User: The target is an N-acetyltransferase domain-containing protein from Zhouia.

Target sequence: MRFLTVLHLNEKEKLQLIELWNEVYPDILQFKSTYEFDKYLSKLKDVRHTLLFDDANDIKGWFADFLRNDERWFVMMVSSDLQGQGYGSSFLNEAKKHFDSLSGWVICEHEYTKKNGKPYKPPVEFYEKNDFMLYPEVIFETDVLKTVKMQWKKN

Starting minibinder sequence: MRSRRRRRRRRFLKRRIDGKDVPIVVDETDDFVIVELFIGGKLVARFRSRNRDPSTDAVIEQALDFLELILRDR

The predicted pose of the binder on its target:
Amino acid sequence: MRFLTVLHLNEKEKLQLIELWNEVYPDILQFKSTYEFDKYLSKLKDVRHTLLFDDANDIKGWFADFLRNDERWFVMMVSSDLQGQGYGSSFLNEAKKHFDSLSGWVICEHEYTKKNGKPYKPPVEFYEKNDFMLYPEVIFETDVLKTVKMQWKKN
Amino acid sequence: MRSRRRRRRRRFLKRRIDGKDVPIVVDETDDFVIVELFIGGKLVARFRSRNRDPSTDAVIEQALDFLELILRDR
């Protein structure tokens, strides 16, 4: 397992990240094509991608951090077979070296199903263990999705 | 006056996204900004944030960016 930070993703990396995204997030958030993923990526300012590769050079994790509203925001995913092994904390610890805060969305309501039929479990406890605070007054919601802001701040 | 701050201000805006007019309702209180986005008269997204952190305009732009992602399959 090795980490690599890049400023842009090639086509092979995008395809593998779409597969990983569609594996670990709720079905309602799936990307159907590289065009949709590219559209998402095009909205991110000053983005950095940190990729986790296995020994076969397949992508098993992704941490993207970017500038939004003068804050450093991020999105992170780790493949299901590697979850609970400290890789998520490793991504956060590396990003914390570079920034005074990290902000993100965490899903807080509704029951969701992953592609494999198993329930999606929001990682609230994981982020709290990594010194994130929830801001339940800062909400994004649709008729099918509700998220709240979470943030880590450097002491 | 019961308060030095306005208790609630409601604004109506419209933005054009992918050839569609998207009505936007912005409710602003001393503490919160709520942005609601509509397609075909239906509420499709709602964003709530603390007032002045970020600014109301930044809240609106973030809500529009999320709405564009939701509309990606048209």

All structures and binding effects discussed here are computed, and none has been measured.

What happens with F to H at position 32, in the binder's third strand?

Reply: The calculation is about indifferent to it. Neither the starting design nor this variant is placed reliably on the target, so there are no trustworthy contacts to compare. The starting design remains the parent.

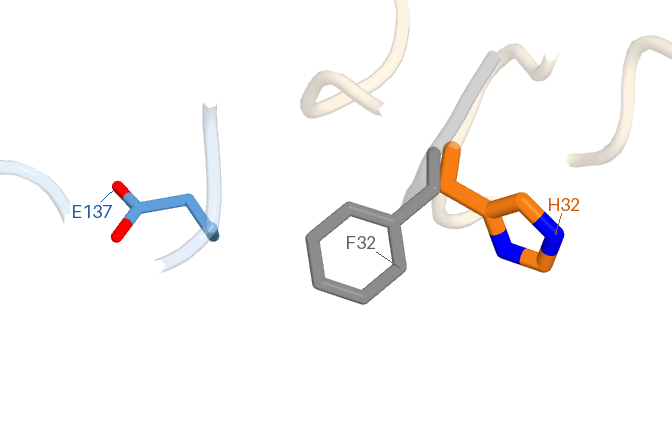
F to H at position 32 near target E137, with the old side chain in gray, the new one in orange and target residues in blue. These views use one predicted model apiece and draw its polar contacts as dashes; some don't hold up in repeat predictions, and the text doesn't count them.

User: What about F to L at position 66, in the binder's helix?

Reply: This mutation is favored by the calculation. Where the parent has no dependable binding mode, the variant settles with L66 against target W105 and F140. Leucine is still hydrophobic but smaller than phenylalanine, and it may fit better against these aromatic rings. This variant becomes the parent.

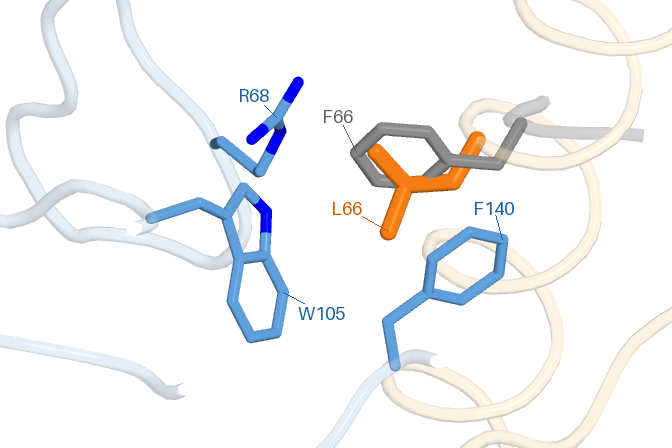
F to L at position 66, with target R68, W105 and F140.

User: And V to Y at position 44, in the fourth strand, with I to M at position 70, in the helix?

Reply: The pair is disfavored, so the parent stays. In the parent, V44 grazes target E141, T142 and D143, and I70 rests against target L145. The variant's placement is uncertain. A bulky ring or a longer, more flexible side chain could disturb the fit, but their effects cannot be separated.

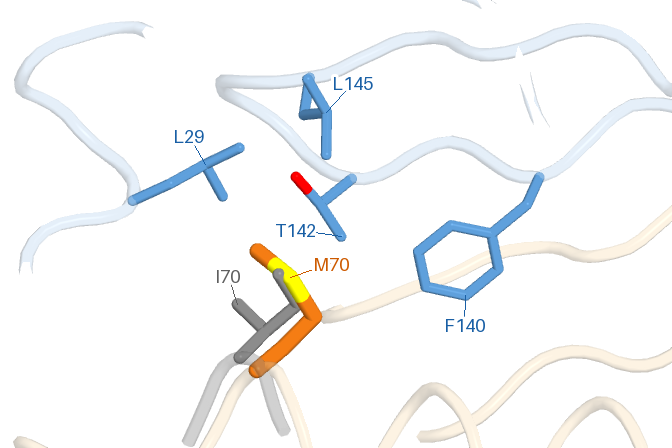
I to M at position 70, with target L29, F140, T142 and L145.

User: How does R to P at position 4, in a loop, fare?

Reply: It makes little difference to the calculation. Neither residue keeps up a contact with the target, which probably explains why such a drastic chemical change is tolerated. The parent keeps R4.

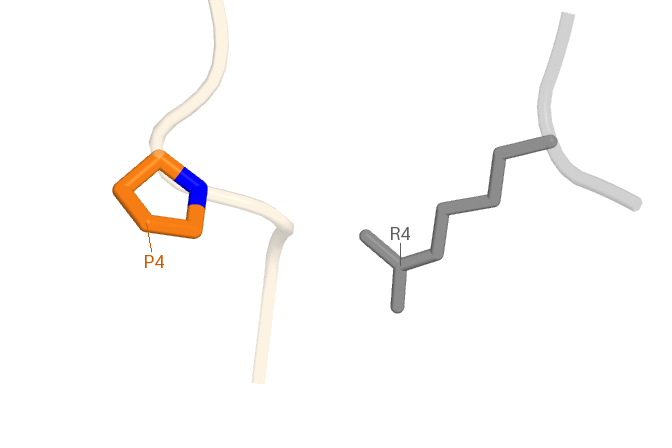
R to P at position 4, with the old binder laid onto the new pose and no target residue close enough to draw.

User: What of L to Y at position 66, with D to H at loop position 73?

Reply: The calculation disfavors them, and both are dropped. The parent's L66 lies against target W105 and F140, while D73 sits near the likewise negative target E36. Histidine would remove that repulsion, yet the variant has no reliable binding mode. A large ring returning to position 66 is a plausible cause, though tyrosine is not tested alone.

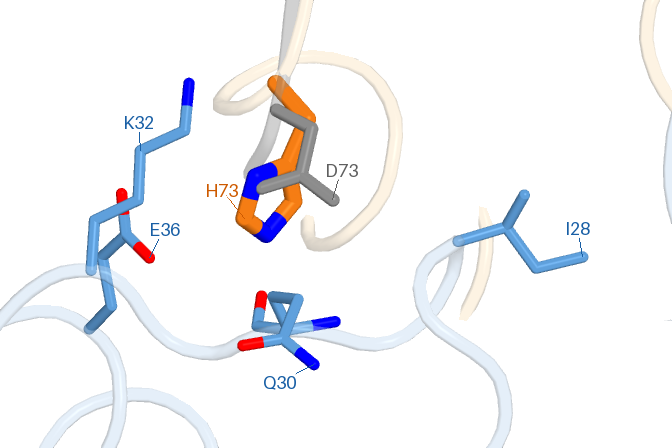
D to H at position 73, with target I28, Q30, K32 and E36.

User: What about R to L at position 48, in the fourth strand, with I to V at position 70?

Reply: Together they are favored, giving a new parent. Position 48 keeps its backbone hydrogen bond with target I139. The shorter V70 trades firm contact with target L145 for light touches on I28, L29, F140, T142, V144 and L145. Binder R50 also gains a backbone hydrogen bond with target E137. Longer pairing between the two backbones may explain the gain, but neither mutation can be credited individually.

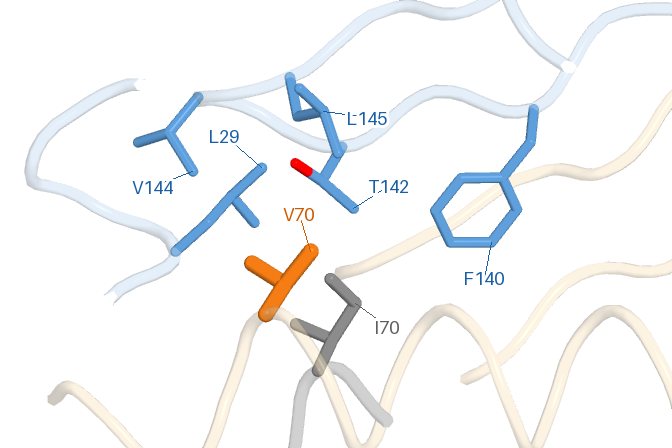
I to V at position 70, with target L29, F140, T142, V144 and L145.

User: And R to P at position 72, in the loop after the helix?

Reply: Proline here is disfavored by the calculation. R72 hydrogen bonds to the backbone of target L29 and Q30 and leans on F31 and E36. P72 holds no lasting contact, and binder D65 also loses its contact with target K43. Proline lacks arginine's reach and hydrogen bond donors, so this end of the helix probably loses an anchor. R72 stays.

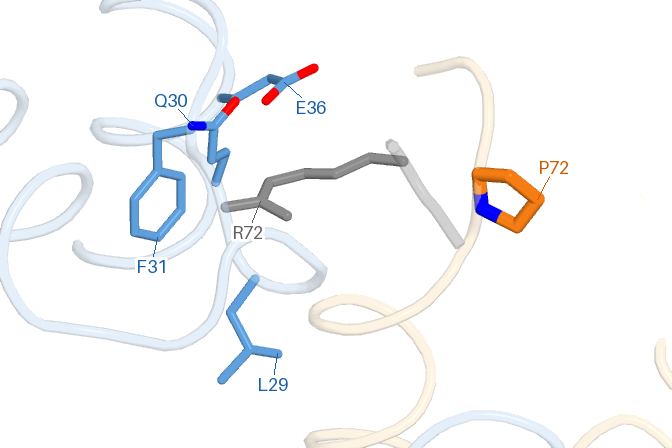
R to P at position 72, with target L29, Q30, F31 and E36.

User: What does A to S at position 45, in the fourth strand, do?

Reply: It is strongly disfavored. A45 sets its methyl group against target F140, whereas the serine variant cannot be positioned with any certainty. The added hydroxyl is probably costly to bury against a nonpolar ring without a hydrogen bond partner. The parent keeps alanine.

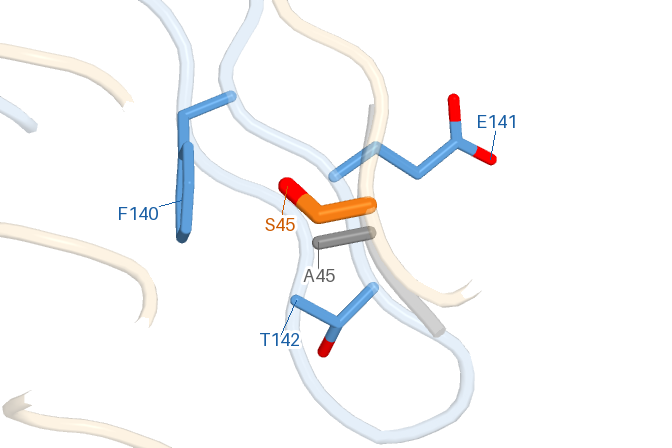
A to S at position 45, with target F140, E141 and T142.

User: How about A to V at position 63 and L to V at position 66, both in the helix?

Reply: The calculation disfavors this pair by a wide margin, and the parent stands. A63 just brushes target F140, and L66 meets W105 and F140, but the variant has no well-defined placement. Valine branches close to the backbone and suits helices less well than either original residue. It may also crowd position 63 or fall short at 66, and the two mutations cannot be told apart here.

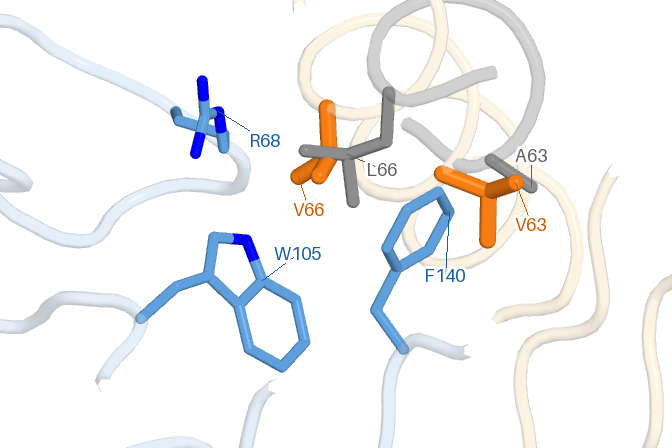
L to V at position 66 and A to V at position 63, with target R68, W105 and F140.

User: What happens with L to E at position 48?

Reply: The result is roughly neutral. The backbone hydrogen bond with target I139 persists, as it does with arginine and leucine, although binder R46 loses its salt bridge with target E141. Position 48 seems to contribute mainly through its backbone. L48 is retained.

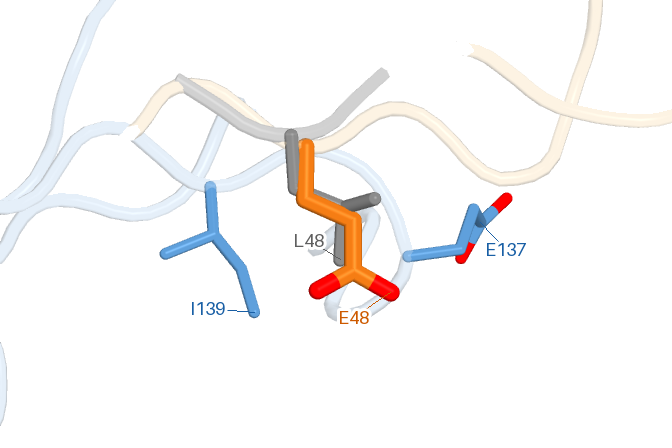
L to E at position 48, with target E137 and I139.

User: And L to F at position 66?

Reply: This return to the starting residue is heavily disfavored. Leucine's contacts with target W105 and F140 give way to an unreliable binding mode. As a single mutation, it shows that the preference for leucine holds in this parent too, probably because shape matters here as well as hydrophobicity. L66 stays.

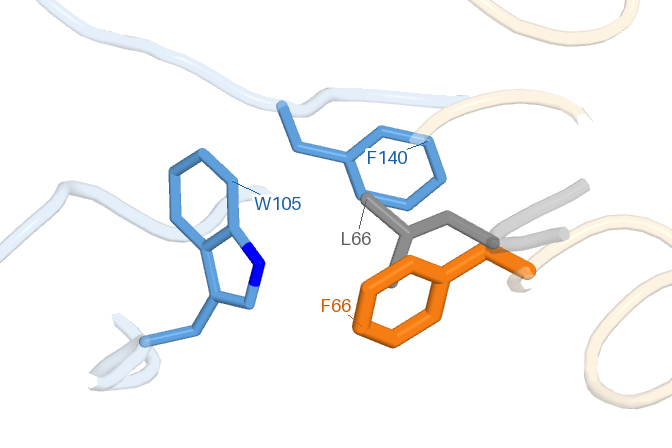
L to F at position 66, with target W105 and F140.

User: What about P to V at loop position 54?

Reply: The calculation favors valine, which is carried forward. Both residues lie against target N69, so the contacts do not explain the gain. Releasing proline's backbone constraint might let the loop settle more comfortably.

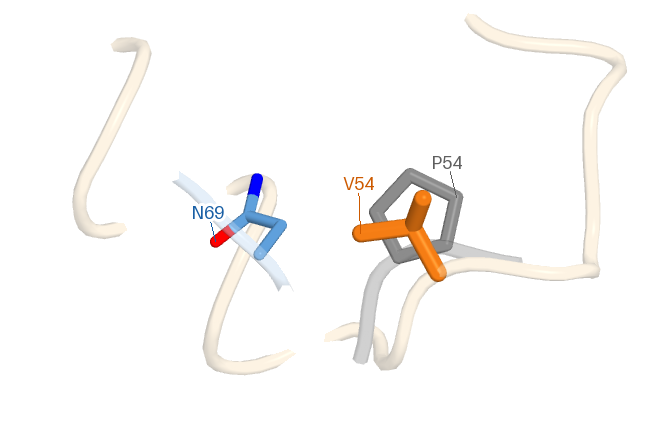
P to V at position 54, with target N69.

User: How does D to N at position 21, in the second strand, fare?

Reply: It is neither favored nor disfavored to any real degree. Position 21 has no consistent contact with the target in either form, so removing its charge appears unimportant. The parent is unchanged.

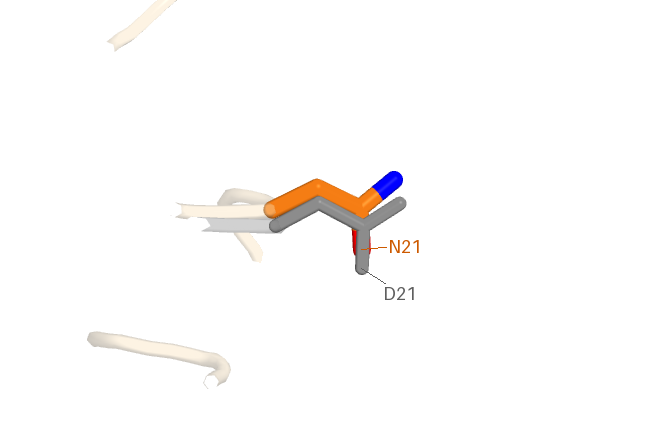
D to N at position 21, with no target residue close enough to draw.

User: What of R to I at position 46, in the fourth strand, with R to S at loop position 50?

Reply: This variant is disfavored and set aside. I46 keeps the backbone hydrogen bond with target E141 but cannot form arginine's salt bridge to it. S50, like R50, touches target E137 and hydrogen bonds to its backbone. The lost salt bridge may contribute, but the mutations come together, and the E48 variant loses that bridge at little cost.

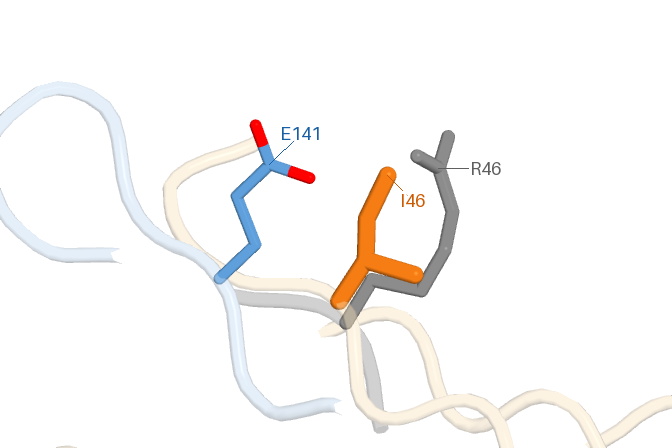
R to I at position 46, with target E141.

User: And R to G at position 50?

Reply: Glycine is favored by the calculation and joins the parent. The backbone hydrogen bond with target E137 survives, while arginine's other contact with that residue disappears. The side chain therefore seems dispensable, and glycine's flexibility may help the loop leave the strand without strain.

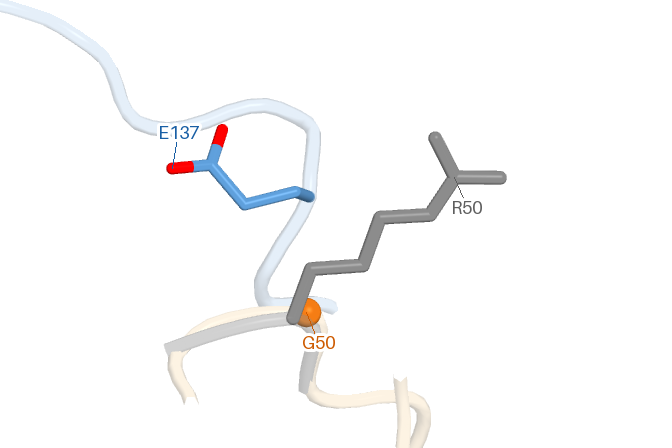
R to G at position 50, with target E137.

User: What about D to K at position 18 and N to D at position 51, both in loops?

Reply: The calculation favors the combination, and both are kept. D18 forms a salt bridge with target K39, while K18 forms one with target E36 instead. N51 only skims target V138 and K149, whereas D51 makes a salt bridge with K149, despite lying near the negative E71. Binder V70 now presses against target L29, and R72 gives up its hydrogen bonds to target L29 and Q30. Better charge matching may outweigh the costs, though neither mutation's share is known.

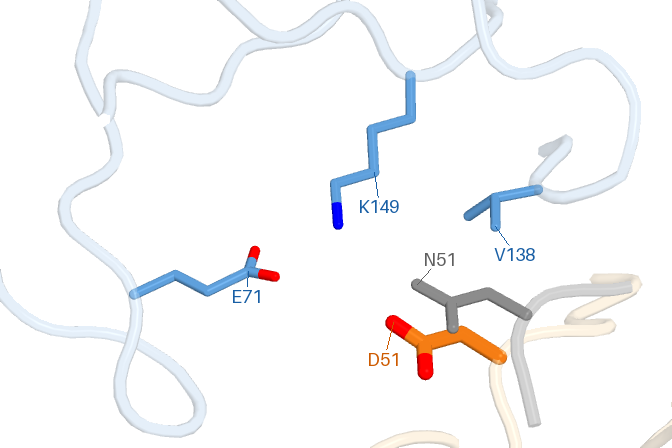
N to D at position 51, with target E71, V138 and K149.

User: What happens with R to F at position 46 and A to Y at position 63?

Reply: They are sharply disfavored, so the parent stays. The binder shifts on the target. F46 contacts target T5 and bonds to its backbone, replacing the backbone bond and salt bridge with E141. Y63 leaves alanine's light contact with target F140 to lie against R2 and hydrogen bond to the backbone of F3. Binder A45 loses target F140, and binder F47 loses target W105 and V138. One or both new rings probably cannot fit the original interface.

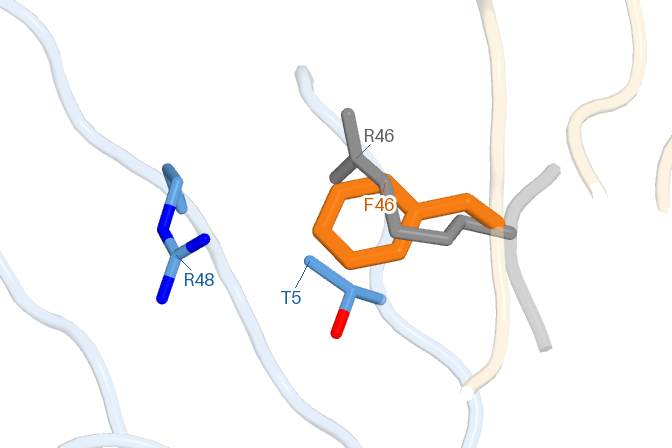
R to F at position 46, with the old binder laid onto the new pose and target T5 and R48 drawn.

User: Which design comes out best overall?

Reply: It is the parent carrying K18, L48, G50, D51, V54, L66 and V70. The calculation favors it far above the start and predicts its interface with confidence.

Final sequence: MRSRRRRRRRRFLKRRIKGKDVPIVVDETDDFVIVELFIGGKLVARFLSGDRDVSTDAVIEQALDLLELVLRDR

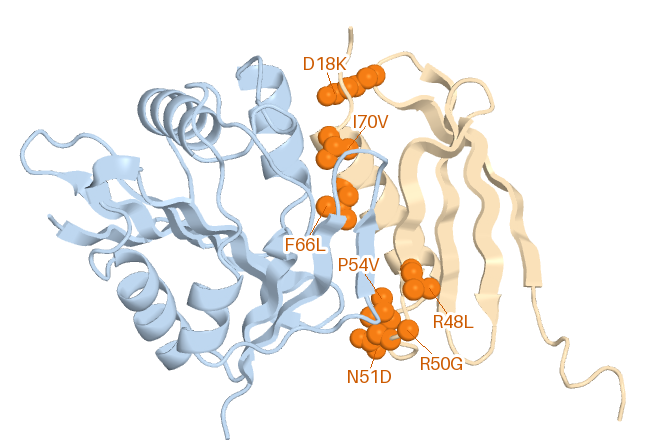
The whole final complex, with the target in pale blue, the binder in pale orange and side chains that differ from the start as orange spheres.

User: What does this target want from a binder?

Reply: The predictions favor backbone pairing beside a closely fitted hydrophobic patch. Binder positions 46, 48 and 50 hydrogen bond to the backbone of target E141, I139 and E137. Position 48 tolerates different side chains, and glycine is preferred to arginine at 50. Binder A45, F47 and L66 cover target F140, with F47 and L66 also meeting W105. Position 45 appears to need a small nonpolar residue, and leucine does best of those tried at 66. Further along the helix, L69 meets target F31 and Y40, and V70 meets target L29.

Around this core, the favored design matches charges: binder K18 with target E36, R46 with E141, D51 with K149, D65 with K43, and E68 with K39 and K43. Binder R72 ends up bonded to the backbone of target D27 and resting on I28, and valine is preferred to proline at 54, beside target N69.

The predictions argue against serine at 45, phenylalanine at 66 and proline at 72. Tyrosine or valine at 66 and larger residues at 63 also look risky, though that evidence comes only from paired mutations.